Researcher: A lone phenylalanine sits among the aliphatic, polar and charged residues of a site on bacterial 6,7-dimethyl-8-ribityllumazine synthase, an enzyme of riboflavin biosynthesis. That enzyme is our target, and the design is a 91-residue minibinder.

The target sequence is: MNCKEYSGQLDAKGLRFGIVVSRHNDLFTGQLLKGALDCLARHGADEKDVAIVWVPGAYEQPLALKKLAQVGKCHALIALGAVIQGATSHAGLINAQVARALTQISLDSGIPVVDGIVAAENLDQAIERCGSKAGNQGWNAAQTAIEMASLMQILK

The starting design is: GSSSVRIYIQIIIDDDDEVEIIVENEDTGEEEEYEIEYDDVLFVLKDIVKEYAEDENAIFRIEIIRGGNVYKYEMEVRYSDGKKQTYIRQV

Computed backbone of the complex, before any changes:
Amino acid sequence: MNCKEYSGQLDAKGLRFGIVVSRHNDLFTGQLLKGALDCLARHGADEKDVAIVWVPGAYEQPLALKKLAQVGKCHALIALGAVIQGATSHAGLINAQVARALTQISLDSGIPVVDGIVAAENLDQAIERCGSKAGNQGWNAAQTAIEMASLMQILK
Amino acid sequence: GSSSVRIYIQIIIDDDDEVEIIVENEDTGEEEEYEIEYDDVLFVLKDIVKEYAEDENAIFRIEIIRGGNVYKYEMEVRYSDGKKQTYIRQV
């Protein structure tokens, strides 16, 4: 069968992005942000077309993202955060609740919202996911955002 | 009772993303200082933890100073039955 196929491009030229970054665990989230910005820059994004919004923690991500989606200037949104499981923390529940909210915002707005919030059980996992270009989830989230933003332009 | 090595780590990140790390062994008072790039902070932190907690229980008090804010963590490394377990919490 010869089906029509649609694919986004990894070309960020002319695309606008909003990044919401949690300040909680900002040593890790700062590294995620650097990875995301490097990915955007290397794929042609202009710094004037990237907005960075800092929020206190993971629970504050959805409201900020919803506000950015409502403004309607961005082709994609990226959530960056780090939730590290402690002896008394419920990191899995926090991440699940936030992820559900991000999905709803994306579906309600029609704007891709990419979940770049790291869930880690320990320090080694957090470093692996935040600390290298090959393993930096901020880079991966930005790459997904570029592809999805491009795809949405195609599927108009 | 068992004892743990006690290490204080201060990570100072300035407005230009230049990083100073000060490591104090709280049991001996000895200090070491590192000047590094921001992109290396997590790897240097991992190396510091490995140096003091290789096959030993350790407690790390970590302070991160950036933009006038101080973020405090306590990390504990425990060995039980030869298995390493790491616990971290924001204080």

What kind of evidence do we have?

Modeller: Every structure and every verdict on binding here is computed, and none is measured. Each mutant is built on the best design so far, called the reference, and compared with it. The first reference is the starting design, which cannot be placed on the target with confidence.

Researcher: What does p.Tyr38Met/p.Lys46Arg do in the binder's helix?

Modeller: Predicted binding stays about the same. A flexible thioether replaces an aromatic ring, and one positive side chain replaces another. Neither design docks convincingly, so there are no contacts to compare, and the reference stays.

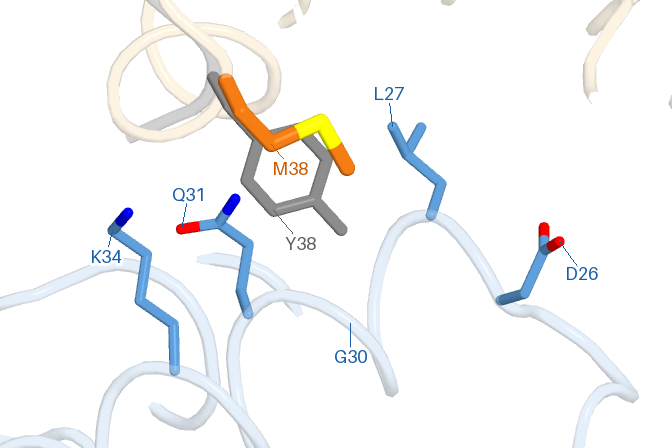
The binder's p.Tyr38Met with target Asp26, Leu27, Gly30, Gln31 and Lys34, showing the old side chain in gray, the new one in orange and target residues in blue. Here and below, any dashes link polar atoms that lie close in one sampled model; the discussion ignores those that don't recur across predictions.

Researcher: And p.Lys46Ala/p.Phe60Tyr?

Modeller: This mutant is expected to be neither a stronger nor a weaker binder. Its small Ala46 only grazes target Ile127, while Tyr60, on the binder's fourth strand, finds no lasting partner on the target. Neither change is kept.

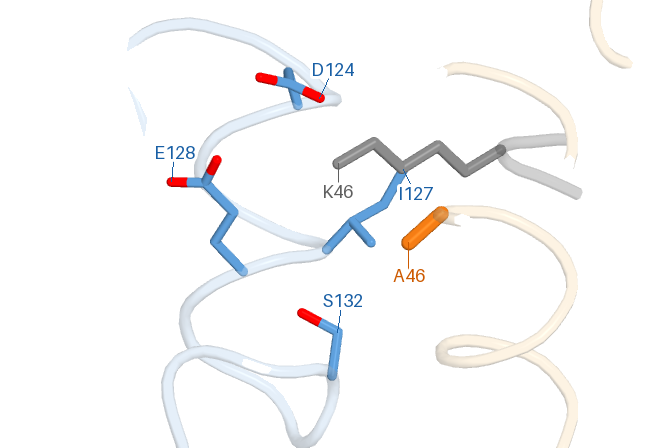
The binder's p.Lys46Ala with target Asp124, Ile127, Glu128 and Ser132.

Researcher: What about the same alanine in p.Lys46Ala/p.Ser80Ile?

Modeller: Again, the modelled interface is about as good as before. Binder Ala46 brushes target Leu123 and Ile127, but a methyl group offers little surface to bury. Ile80, on the binder's fifth strand, does not consistently reach the target, and the pair is set aside.

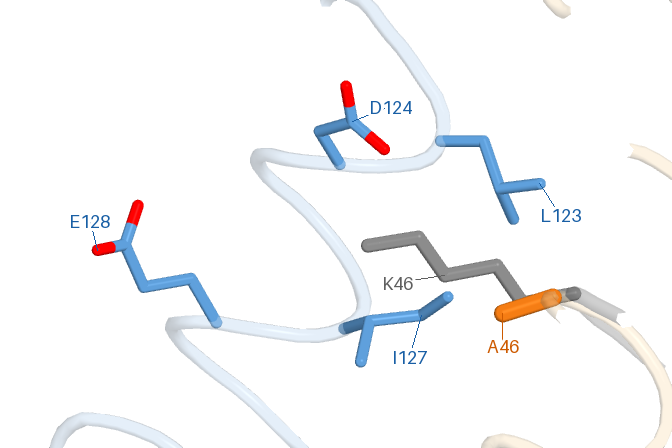
The binder's p.Lys46Ala with target Leu123, Asp124, Ile127 and Glu128.

Researcher: How does p.Val23Ile/p.Phe43Tyr fare?

Modeller: It is predicted to bind much like the reference, which stays. The binder's second strand gains a methylene and its helix gains a hydroxyl, but its placement on the target remains uncertain.

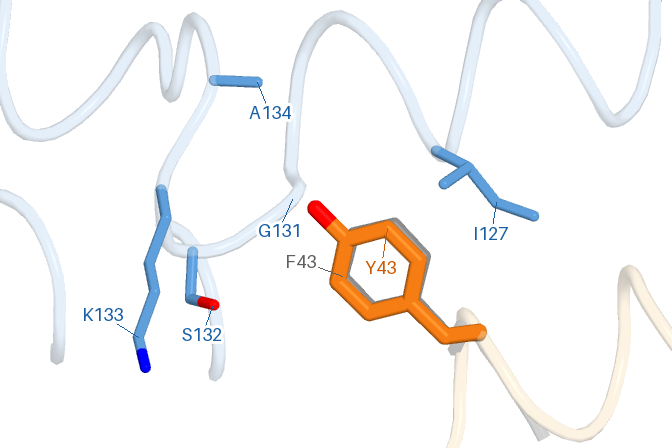
The binder's p.Phe43Tyr with target Ile127, Gly131, Ser132, Lys133 and Ala134.

Researcher: Suppose two helix leucines become aromatic, in p.Leu42Trp/p.Leu45Tyr.

Modeller: That is predicted to impair binding, so both leucines remain. The larger rings may be hard to accommodate, but with no trustworthy pose before or after, that is a guess, and neither change can be singled out.

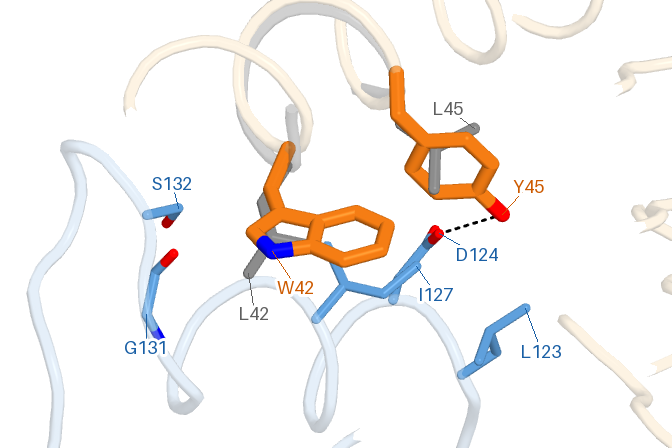
The binder's p.Leu42Trp/p.Leu45Tyr, with the old binder laid onto the new pose, and target Leu123, Asp124, Ile127, Gly131 and Ser132.

Researcher: What comes of p.Ile9Leu, on the first strand?

Modeller: Expected binding is essentially unchanged. The side chain keeps its size and hydrophobicity and only moves its branch point. The binder still has no settled position, and the change is dropped.

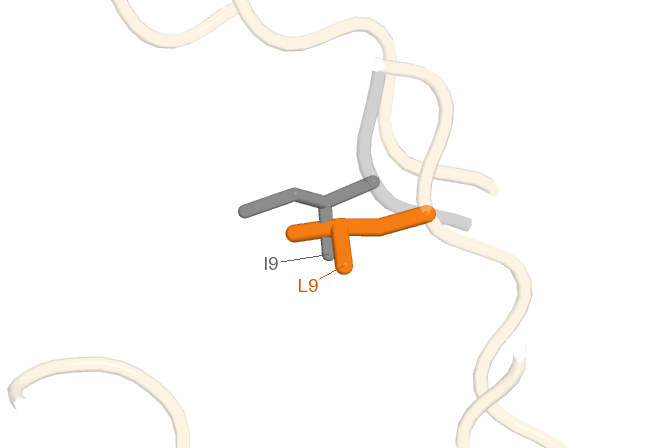
The binder's p.Ile9Leu, with no target residue near enough to draw.

Researcher: And p.Val91Ile, at the binder's C-terminus?

Modeller: It makes no appreciable difference to predicted binding. The slightly larger loop residue has no sustained contact with the target, and the starting design remains the reference.

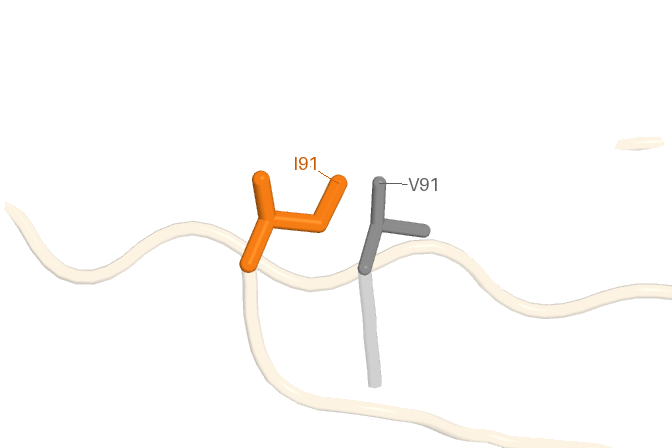
The binder's p.Val91Ile, with no target residue within drawing range.

Researcher: What happens with p.Ile64Asp/p.Val70Thr, on the fourth and fifth strands?

Modeller: The modelled interface improves greatly, and this mutant becomes the reference. The binder now has a definite placement, yet the contacts of these residues do not explain the gain. Binder Asp64 lies close to target Asp26, where like charges would ordinarily repel, and binder Thr70 has no regular target partner. Making hydrophobic strand positions polar might discourage competing orientations, but that is conjecture, and the credit cannot be divided between the changes.

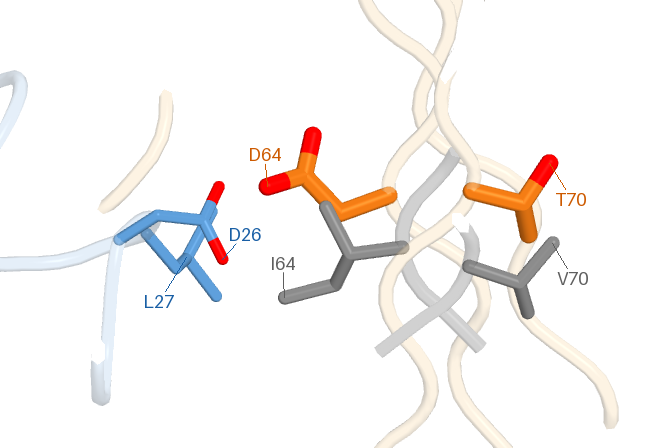
The binder's p.Ile64Asp/p.Val70Thr with target Asp26 and Leu27.

Researcher: On that background, what does p.Met75Ile do?

Modeller: It is predicted to boost binding and is carried forward. Both side chains at this fifth-strand position rest against target Leu123. With isoleucine, Thr86 and Ile88 on the binder's sixth strand also close around that leucine, while packing is lost between binder Ile11 and target Leu27, and between binder Gln90 and target His24. The stiffer, beta-branched side chain suits a strand and may help seat the sheet around target Leu123.

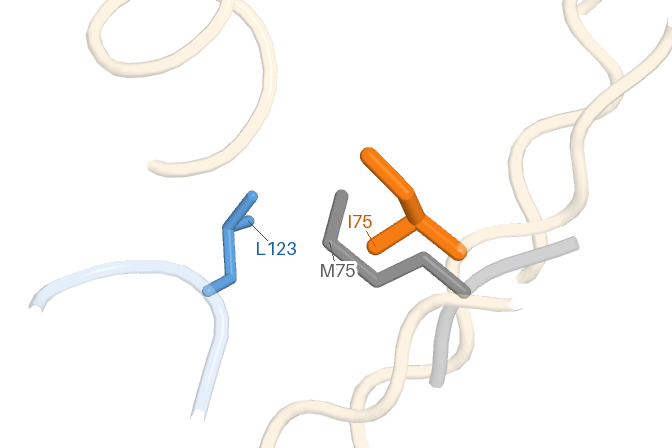
The binder's p.Met75Ile with target Leu123.

Researcher: How about p.Asp39Ser/p.Asp55Gly?

Modeller: This mutant is expected to be a stronger binder and takes over as the reference. In the binder's helix, Asp39 lies against target Lys34 and forms a salt bridge with it, whereas Ser39 only skims target Gln31 and Gly131. Binder loop position 55 makes no persistent target contact in either form.

The contacts leave this gain unexplained, and either change could be responsible. One possibility is that the salt bridge is worth little, since pairing charges means partly stripping them of water.

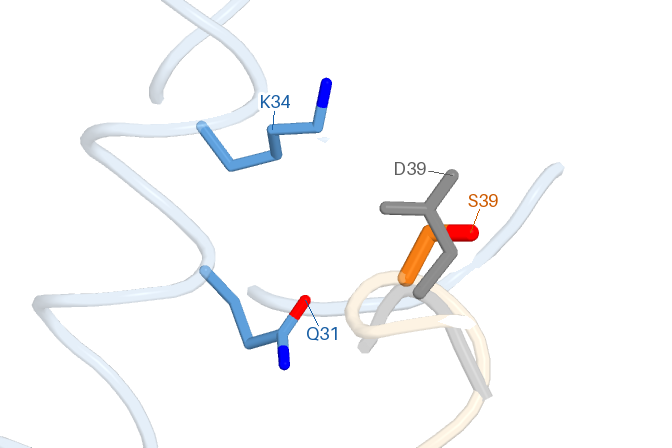
The binder's p.Asp39Ser with target Gln31 and Lys34.

Researcher: What is the outcome of p.Tyr38His/p.Phe43Gln?

Modeller: The modelled interface deteriorates sharply, and the reference stands. Binder Tyr38 lies across target Gly30, Gln31 and Lys34, with hydrogen bonds to Gln31. Histidine still bonds to Gln31 and meets Lys34, but loses the packing against Gly30 and Gln31. Binder Phe43 covers target Gly131 and Ser132, whereas glutamine there scarcely reaches target Ile127. A new salt bridge from binder Asp17 to target Lys34 does not compensate.

Glycines leave backbone exposed for a broad ring to cover, so losing that cover plausibly matters, though this mutant cannot separate the two positions.

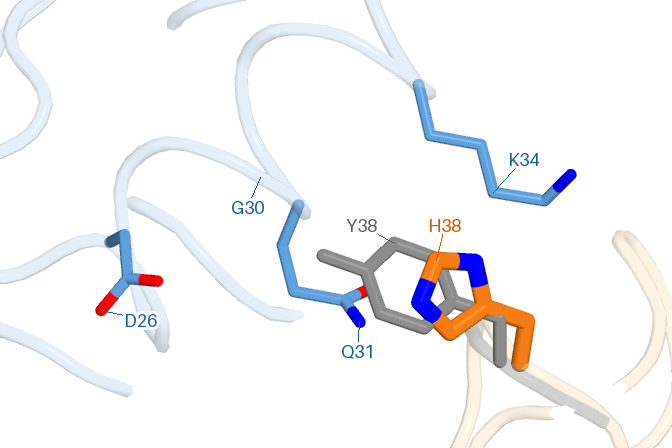
The binder's p.Tyr38His with target Asp26, Gly30, Gln31 and Lys34.

Researcher: What about p.Tyr71Val, on the fifth strand?

Modeller: That change is predicted to improve binding, and it joins the reference. The tyrosine leans on target Arg23 and Asp26, while valine makes only glancing contact with Asp26. Binder Gln90 also loses a hydrogen bond to target His24, so added contact is not the explanation. Perhaps the ring crowds this edge of the site, or valine better supports the strand.

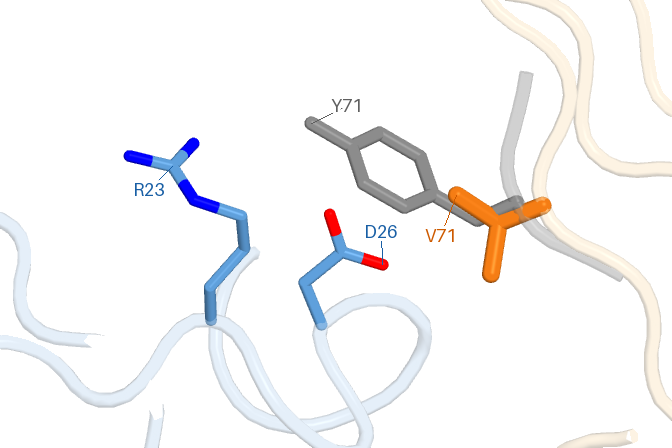
The binder's p.Tyr71Val with target Arg23 and Asp26.

Researcher: And next door, p.Lys72Arg?

Modeller: Predicted binding holds level, and lysine is retained. Both side chains are positive, and neither engages the target in a lasting way.

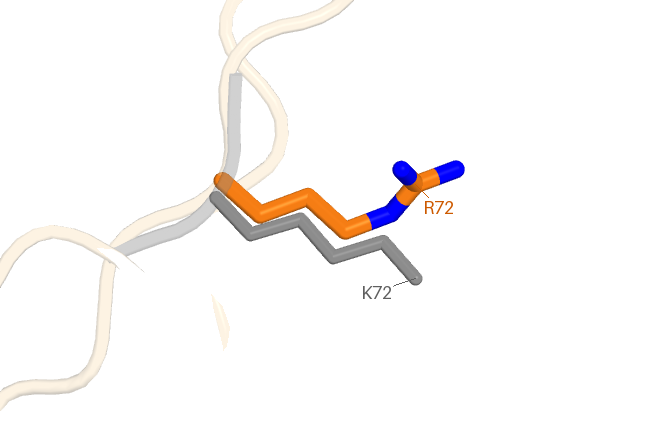
The binder's p.Lys72Arg, with no target residue close enough to show.

Researcher: How does p.Leu42Val/p.Val71Phe compare?

Modeller: It is predicted to bind far worse and is not kept. Binder Leu42 nestles among target Leu27, Phe28, Gln31, Ile127 and Cys130. The shorter valine loses Leu27 and Cys130, probably leaving this largely hydrophobic pocket underfilled, and valine is also less suited to a helix.

Meanwhile, binder Phe71 regains the contacts with target Arg23 and Asp26 that tyrosine makes. Designs with either ring there fare worse than their valine counterparts, which fits the crowding idea, but the two changes here cannot be judged separately.

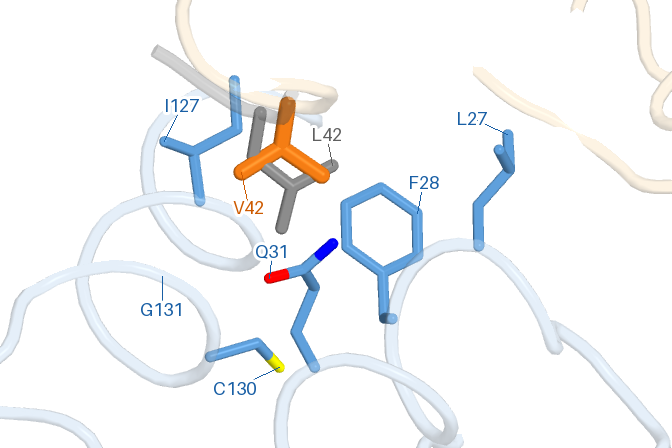
The binder's p.Leu42Val with target Leu27, Phe28, Gln31, Ile127, Cys130 and Gly131.

Researcher: What does p.Tyr38Gln do by itself?

Modeller: It is predicted to diminish binding greatly, so tyrosine stays. Glutamine preserves the hydrogen bond from the binder's backbone to target Gln31, along with contact with target Lys34. It gives up the packing over target Gly30 and Gln31 and the hydrogen bond to the Gln31 backbone. This change isolates the position, and it suggests that the ring's flat surface, that bond, or both are important.

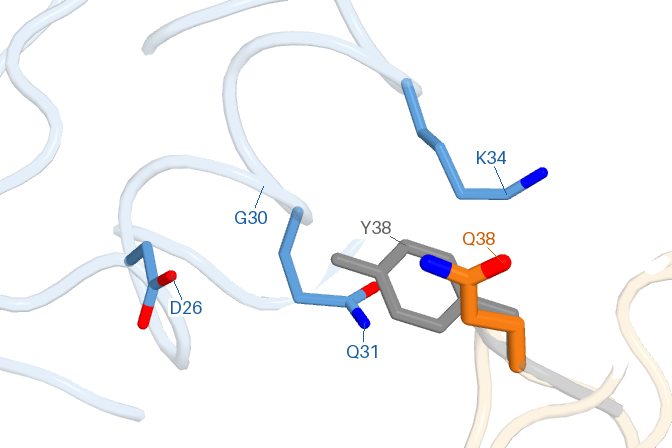
The binder's p.Tyr38Gln with target Asp26, Gly30, Gln31 and Lys34.

Researcher: And p.Tyr38Ser/p.Ser39Glu?

Modeller: A weaker binder is expected, and the reference is unchanged. Of the tyrosine's contacts, binder Ser38 keeps only the hydrogen bond from its own backbone to target Gln31. Binder Glu39 lightly touches target Gln31 and Gly131, as serine does, but loses the faint contact with target Lys34 and forms no salt bridge. The missing ring is a likely cause, although the contacts do not say why the setback is smaller than with p.Tyr38Gln.

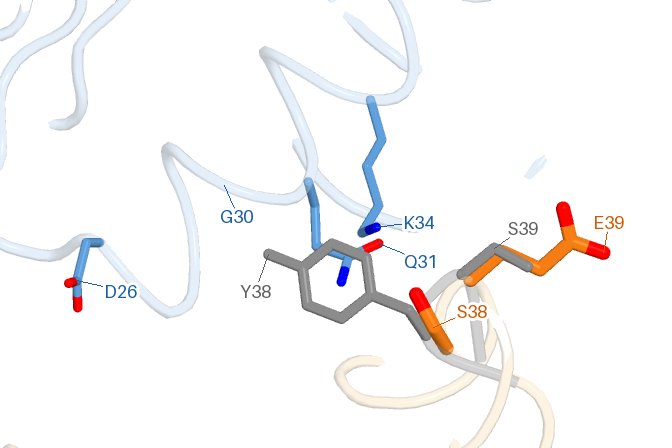
The binder's p.Tyr38Ser/p.Ser39Glu with target Asp26, Gly30, Gln31 and Lys34.

Researcher: Which design comes out best overall?

Modeller: The one carrying p.Asp39Ser/p.Asp55Gly/p.Ile64Asp/p.Val70Thr/p.Tyr71Val/p.Met75Ile. It is predicted to bind far better than the starting design, and its interface is modelled with confidence.

Its sequence is: GSSSVRIYIQIIIDDDDEVEIIVENEDTGEEEEYEIEYSDVLFVLKDIVKEYAEGENAIFRIEDIRGGNTVKYEIEVRYSDGKKQTYIRQV

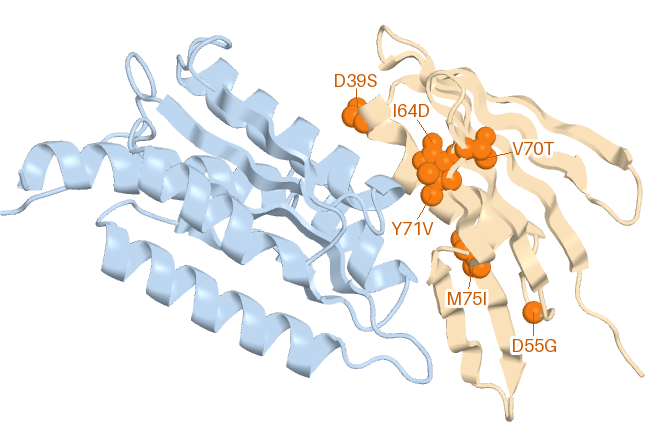
The whole final complex, with the target in pale blue, the binder in pale orange and side chains that differ from the start as orange spheres.

Researcher: So what does this target want from a binder?

Modeller: On the binder's helix, the predictions favor a tyrosine at 38 to cover target Gly30, Gln31 and Lys34 and hydrogen-bond to Gln31. They also favor a leucine-sized hydrophobe at 42, in the pocket around target Phe28, and an aromatic ring at 43 over target Gly131 and Ser132, though the evidence for both comes from paired changes. Binder Lys46 rests against target Ile127.

On the sheet, the favored arrangement gathers the binder's beta-branched Ile75, Thr86 and Ile88 around target Leu123, with Ile88 also reaching target Phe28 and Ile84. Binder Tyr73 lies against target Asn25 and Leu27 and hydrogen-bonds to the Asp26 side chain and the backbone of Asp26 and Leu27. Binder Gln90 meets target His24 and bonds to the backbone of target Asn25. Of these sheet positions, only 75 is tested by a change. The predictions also favor valine at 71 and the binder pairs Asp64 with Thr70 and Ser39 with Gly55, for reasons the contacts leave open.

They argue against smaller polar residues at 38 and, less cleanly, against shrinking or enlarging Leu42 or putting a ring at 71. Salt bridges to target Lys34 show no evident benefit, and the modelled interface seems to depend more on well-fitted rings and aliphatic side chains.